Interviewer: The target is large ribosomal subunit protein eL31 from Euryarchaeota: MVEEENIYIIPLRKTVLKIPKWERSKAAMKEIRRFIARHNHTEEDKVFLSRSINQKIWEKGAERPPSAIRVRTIRSEDGEVDAELVAD

The starting nanobody, numbered sequentially along its chain, is: EVQLVESGGGLVQAGGSLRLSCAASGFTISDAIMTWYRQAPGKEREWVAAILDDGRINYADSVKGRFTISRDNSKNTVYLQMNSLKPEDTAVYYCNVFKSYPTREPYEYWGQGTQVTVSS

In silico complex, binder last:
Amino acid sequence: MVEEENIYIIPLRKTVLKIPKWERSKAAMKEIRRFIARHNHTEEDKVFLSRSINQKIWEKGAERPPSAIRVRTIRSEDGEVDAELVAD
Amino acid sequence: EVQLVESGGGLVQAGGSLRLSCAASGFTISDAIMTWYRQAPGKEREWVAAILDDGRINYADSVKGRFTISRDNSKNTVYLQMNSLKPEDTAVYYCNVFKSYPTREPYEYWGQGTQVTVSS
Repeated sequence: MVEEENIYIIPLRKTVLKIPKWERSKAAMKEIRRFIARHNHTEEDKVFLSRSINQKIWEKGAERPPSAIRVRTIRSEDGEVDAELVAD
Repeated sequence: EVQLVESGGGLVQAGGSLRLSCAASGFTISDAIMTWYRQAPGKEREWVAAILDDGRINYADSVKGRFTISRDNSKNTVYLQMNSLKPEDTAVYYCNVFKSYPTREPYEYWGQGTQVTVSS
């Protein structure tokens, strides 16, 4: 069993600024999943986001996600990726 | 099958109160983010309140102090208690579920909406 660990800083500001305010936290979650899948050469449906990521994105409601988020990923050889928040 | 059914809307005088309900089926409400939105005619949809899976609650500034979101997990139902209603609160109110973790298949569903009309 081979696992690969990476840390990413995922920029969110540009992505969410294109989006109506009421959708911004949802868009941030979608971008995080998309970013991780792209950078791990895997499909979005193989990415598991943790509760800590969700809590961080939604802590100020639906309209004010952070401008960036730091995450740690662990990729298994079958392409599954688990992601969790890295507290700064 | 995920379904969200809103109820409790109606016509009320300014200063009055209403309680909206969102009965959920096909998922457990404490596993997802449950949100109230509203949309007045000719206006952009607006976020009102959210209750996260862990029970944390957030409100839009325009309703803070007047509206209260809550849930009853035994009935799989989310509520929005709306007090001190103003004509500006007139809108169709929508219940929404959003789940993007830990699932491999994120989902979002909307209810049909319930009309709230606040007369001056």

Designer: Every structure and shift in binding discussed here is predicted, not measured.

Interviewer: The first round changes the binder by R56N, F98Y and S100Y. Is that a downgrade?

Designer: No, it is predicted to be a lateral move. Binder position 56 lets go of target Q55 and position 98 loses target M29, while Y100 keeps the serine's contacts and adds target K30. Gains and losses may cancel. The starting design remains the parent sequence, the best so far, on which the next round builds.

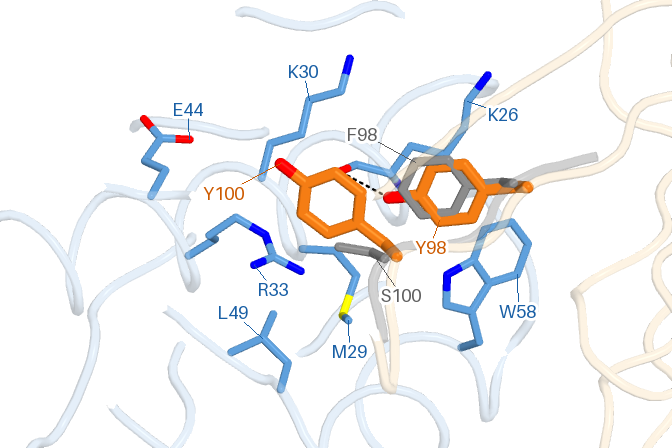
F98Y and S100Y, with old side chains gray and new ones orange, near target residues in blue, including K26, M29, K30 and W58. In every panel, a dashed line is a polar contact in that particular model; only those that persist from model to model count as bonds in the text.

Interviewer: Would you expect I33V with T103S to loosen the hold?

Designer: No, the modelled hold is about the same, and neither change is kept. The smaller V33 in CDR1 still rests against target W58. Binder position 103 hydrogen-bonds to target R33 through its backbone, which serine can do as well as threonine.

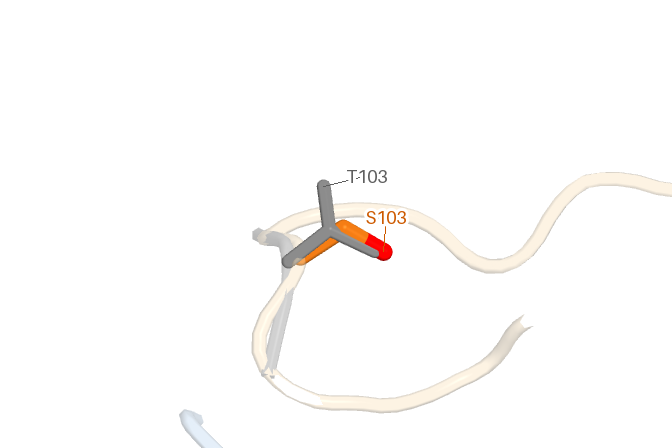
T103S, with no target residue near enough to be drawn.

Interviewer: How do T35W, F98Y and Y101V compare with the parent sequence?

Designer: They probably underperform it, so they are dropped. Binder W35 reaches target K26 and W58, and Y98 keeps the phenylalanine's partners. But where Y101 lies across target L49, S50, R51 and N54, valine only grazes N54. The binder's framework also loses some contact with target W22, so the blame cannot be pinned on one change.

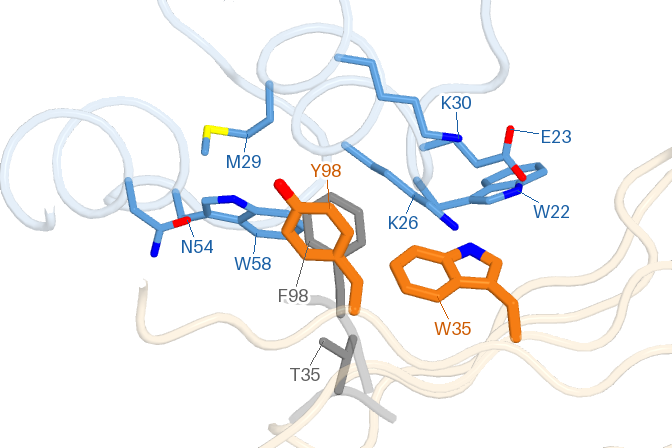
F98Y and T35W near target W22, K26, M29 and W58.

Interviewer: Would N58H, S100V and Y101F make it bind any differently?

Designer: Yes, far more weakly in the prediction, and the parent sequence stays. There, binder N58 hydrogen-bonds to the backbone of target W58, S100 touches target M29 and R33, and Y101 covers the patch around target R51. The variant cannot be placed reliably, so its contacts offer no explanation.

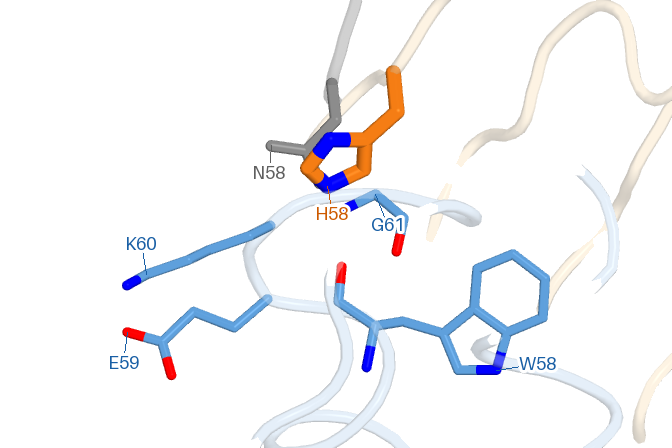
N58H beside target W58, E59, K60 and G61.

Interviewer: Is E108D alone a stronger or weaker binder?

Designer: Neither, it is computed to be about on par and is not adopted. Aspartate is one carbon shorter but still forms the salt bridge to target K26, which suggests that either acid suits this CDR3 position.

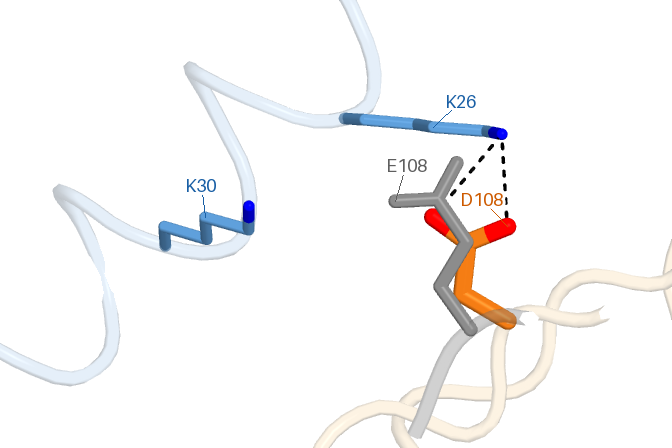
E108D with target K26 and K30.

Interviewer: Should L52Y, P102N and R104D count as a downgrade?

Designer: Yes, a large predicted one, so they are discarded. In the parent sequence, L52 leans on target W58, P102 skims target F48 and L49, and R104 pairs with target E80 while lying against D45 and F48. An aspartate among those acids could be repelled, but that is conjecture, since the variant has no dependable bound structure.

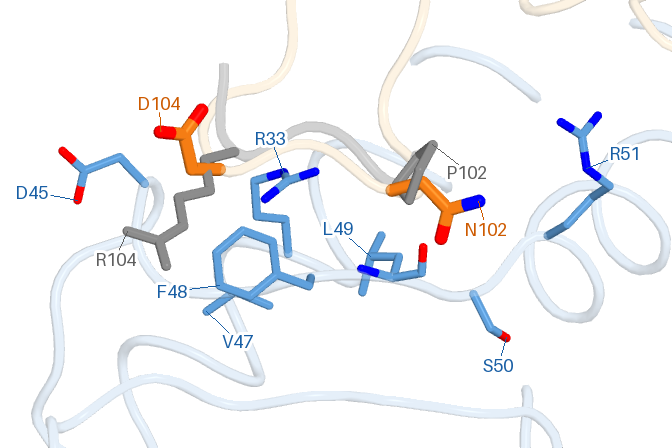
R104D and P102N near target D45, F48 and L49.

Interviewer: Do you expect I33V, D54N and E108D to loosen the grip?

Designer: No, they are predicted to tighten it, and this becomes the parent sequence. Binder V33 and D108 keep their partners, target W58 and K26. Binder N54 rests against target Q55 where the aspartate makes a hydrogen bond. Nearby, binder T35 meets target W58, and binder N58 moves its hydrogen bond to the backbone of target E59 and touches K60. D54N is the only change not seen before, but it is not isolated, so the gain belongs to the combination.

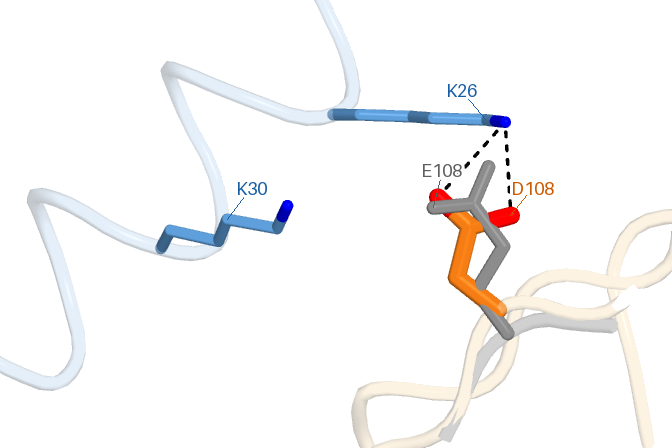
E108D beside target K26 and K30.

Interviewer: Evaluate R56S with S100D against that parent sequence.

Designer: The pair probably outperforms it, and both are carried forward. Binder D100 keeps the contact with target M29 and the backbone hydrogen bond to target R33, and adds a salt bridge to that arginine. Binder position 56 has no lasting contact before or after. The new charge pair is a plausible reason, though a contribution from R56S cannot be excluded.

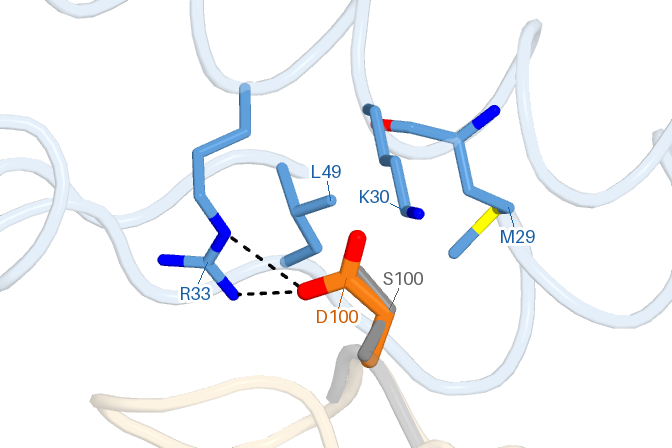
S100D with target M29, K30, R33 and L49.

Interviewer: Would N96Y and F98V alter binding?

Designer: Yes, it is expected to be much weaker, so neither stays. Binder N96 hydrogen-bonds to target K26, which the tyrosine hardly touches. Binder F98 spans target K26, M29 and W58, whereas valine reaches only W58. Both changes strip contact from the same lysine, which may explain the size of the drop.

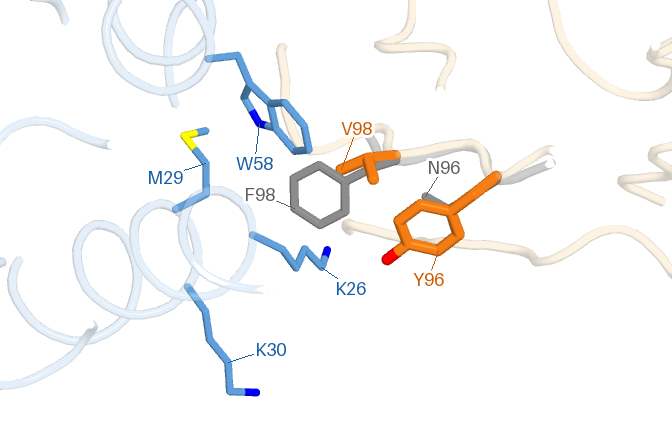
F98V and N96Y among target K26, M29, K30 and W58.

Interviewer: Is the variant with F98Q and Y101Q stronger or weaker?

Designer: Weaker, by the prediction, and it is set aside. Binder Q98 retains target K26 but loses M29 and W58, and Q101 loses target L49. The lost partners are all hydrophobic, suggesting that a polar amide is a poor substitute for a broad aromatic face here.

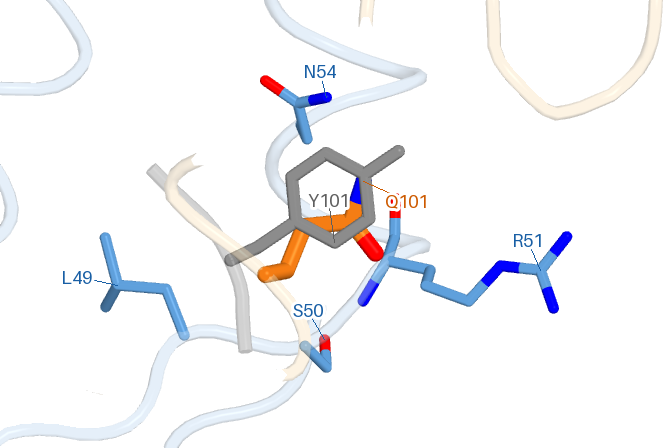
Y101Q with target L49, S50, R51 and N54.

Interviewer: Is D53N by itself a downgrade?

Designer: Yes, the computed loss is large, so D53 stays. That CDR2 aspartate forms a salt bridge with target R51. Asparagine, nearly the same shape but neutral, hydrogen-bonds to target N54 instead. Binder Y101 picks up a hydrogen bond to R51, apparently without making up the difference. As a lone change, this points to the charge as what matters.

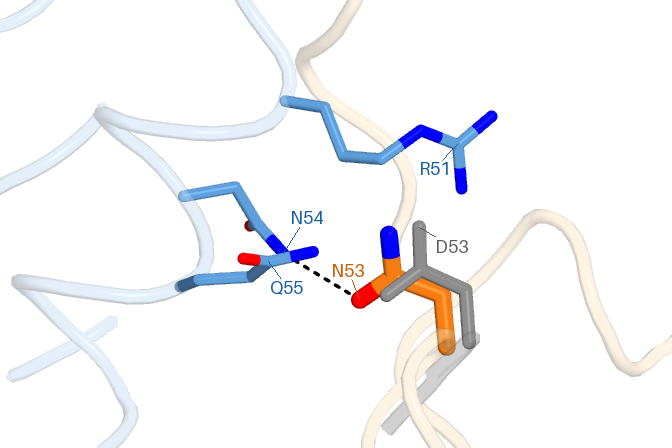
D53N near target R51, N54 and Q55.

Interviewer: Would D53V, D100V and P102G loosen the hold?

Designer: Yes, the modelled hold loosens, and the set is rejected. The valines still touch target R51 and M29, but the salt bridges to target R51 and R33 are gone. Binder G102 gains a hydrogen bond between its backbone and that of target L49, which seems not enough to offset the missing charges.

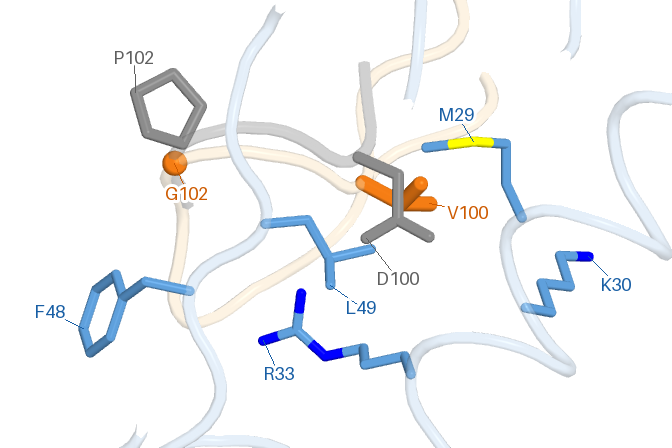
D100V and P102G near target M29, R33, F48 and L49.

Interviewer: How do you rate F98D, R104V and D108Q?

Designer: They probably fall far short of the parent sequence, which stands. They remove the ring that lies against target M29 and W58, along with the charges that pair with target E80 and K26. Any of these losses could matter, but the modelled complex is too uncertain to tell.

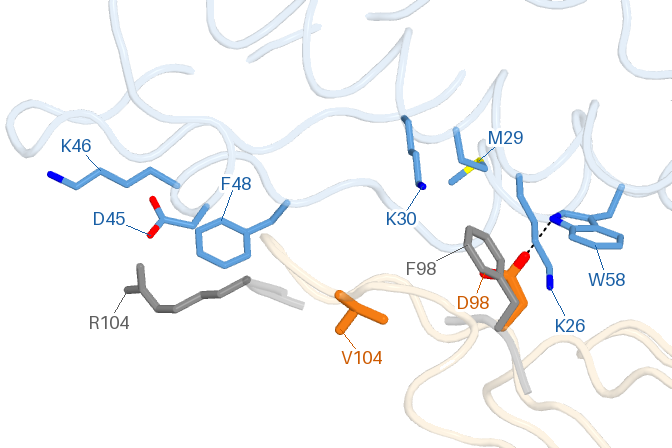
F98D and R104V with target K26, M29, D45, F48 and W58.

Interviewer: Does P102G alone make any difference to binding?

Designer: Yes, binding is predicted to be stronger, and G102 joins the parent sequence. Proline only brushes target F48 and L49, while glycine makes a backbone-to-backbone hydrogen bond with L49, in a strand. Glycine has the amide hydrogen that proline lacks, and more freedom to turn, and either may help CDR3 settle there. Binder R104 also gains a salt bridge to target D82, although hydrogen bonds from binder D100 to target R33 and from R104 to target D45 disappear.

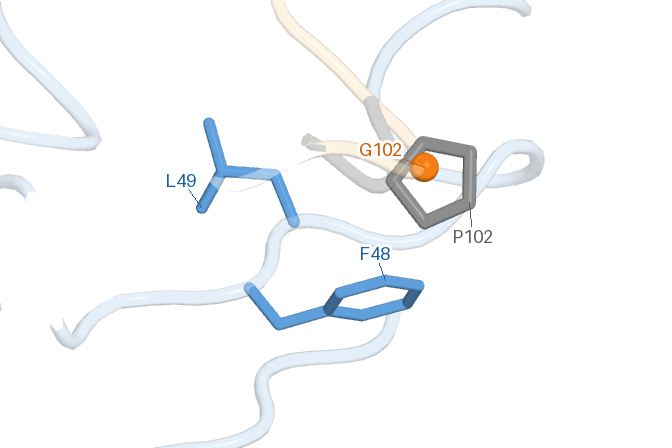
P102G beside target F48 and L49.

Interviewer: With F98G, D100V and Y101L, is the binder stronger or weaker?

Designer: Far weaker, as modelled, so none is kept. Binder G98 has no side chain to lay against target M29 and W58, V100 loses target M29 and R33, and L101 no longer reaches target L49. The backbone hydrogen bonds of binder G102 and T103 go too, suggesting that this whole stretch of CDR3 is less well seated.

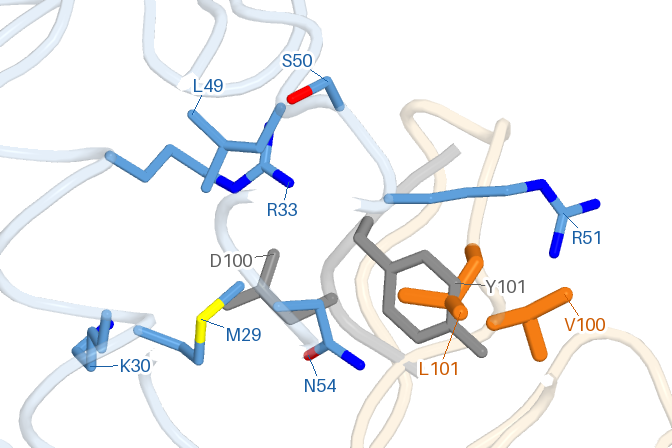
Y101L and D100V near target M29, R33, L49, R51 and N54.

Interviewer: Should we consider L52W a downgrade?

Designer: Yes, a steep one in the prediction, and leucine stays. Binder L52 touches target Q55 and W58, while tryptophan keeps only W58. Binder T35 and A50 also lose contact with that target tryptophan, so the larger ring may crowd a site that smaller side chains share comfortably.

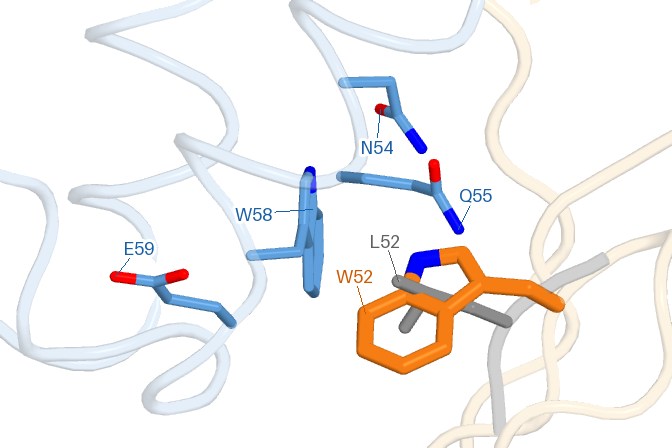
L52W with target N54, Q55, W58 and E59.

Interviewer: Would you expect N96D to loosen the hold?

Designer: No, the predicted hold is essentially unchanged, and N96 is retained. The hydrogen bond to target K26 becomes a salt bridge. Binder D108 already pairs with that lysine, so another acid may add little.

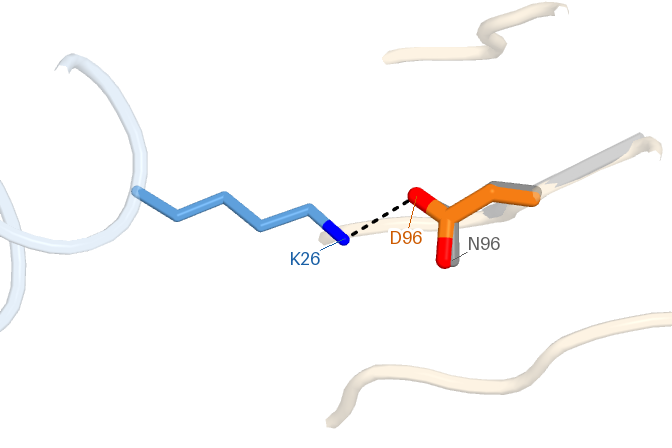
N96D beside target K26.

Interviewer: Evaluate N54G, N58I and T103L against the parent sequence.

Designer: They probably underperform it and are not taken up. Binder G54 gives up a faint contact with target Q55. Binder I58 still sits against target K60 and G61, but its side chain cannot hydrogen-bond to the backbone of E59. Binder L103 preserves the backbone bond to target R33. The lost bond at position 58 is one possible cause, though packing against target W22 and W58 also thins.

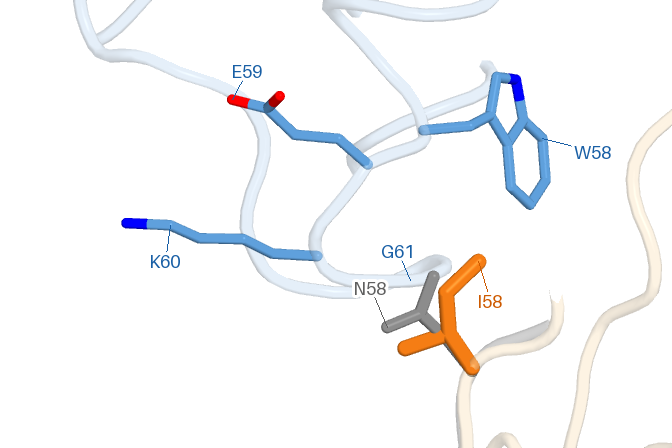
N58I near target W58, E59, K60 and G61.

Interviewer: Which design comes out best overall?

Designer: The one carrying I33V, D54N, R56S, S100D, P102G and E108D: EVQLVESGGGLVQAGGSLRLSCAASGFTISDAVMTWYRQAPGKEREWVAAILDNGSINYADSVKGRFTISRDNSKNTVYLQMNSLKPEDTAVYYCNVFKDYGTREPYDYWGQGTQVTVSS

It is predicted to bind far better than the starting nanobody, with a confidently modelled interface.

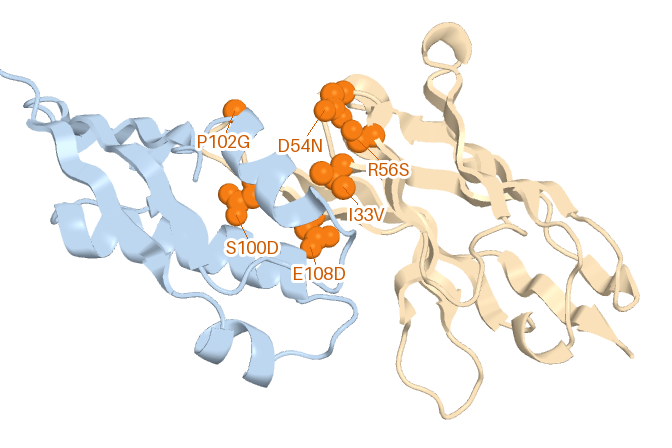
The whole final complex, with the target pale blue, the binder pale orange and side chains that differ from the start as orange spheres.

Interviewer: What does this target want from a binder?

Designer: The predictions favor matching its charges: acids at binder positions 53, 100 and 108 facing target R51, R33 and K26, and arginine at 104 facing target E80 and D82. The evidence is most direct for D53. In CDR3 they also favor aromatic rings at 98 and 101, against target M29, W58 and L49, though these positions only ever change alongside others. Position 96 suits a small polar partner for target K26, and glycine at 102 lets the backbone pair with target L49.

Around target W58, the preferred binder side chains are modest in size: V33, T35, A50 and L52. Binder N58 supplies a hydrogen bond to the nearby target backbone. The binder's framework residues Y37, E44, R45, W47 and W110 surround target W22, but no round tests them.

The predictions argue against neutralizing D53, putting a bulky ring at 52, or trading the aromatics at 98 and 101 for smaller or polar side chains. Less directly, they also discourage replacing N58 or R104.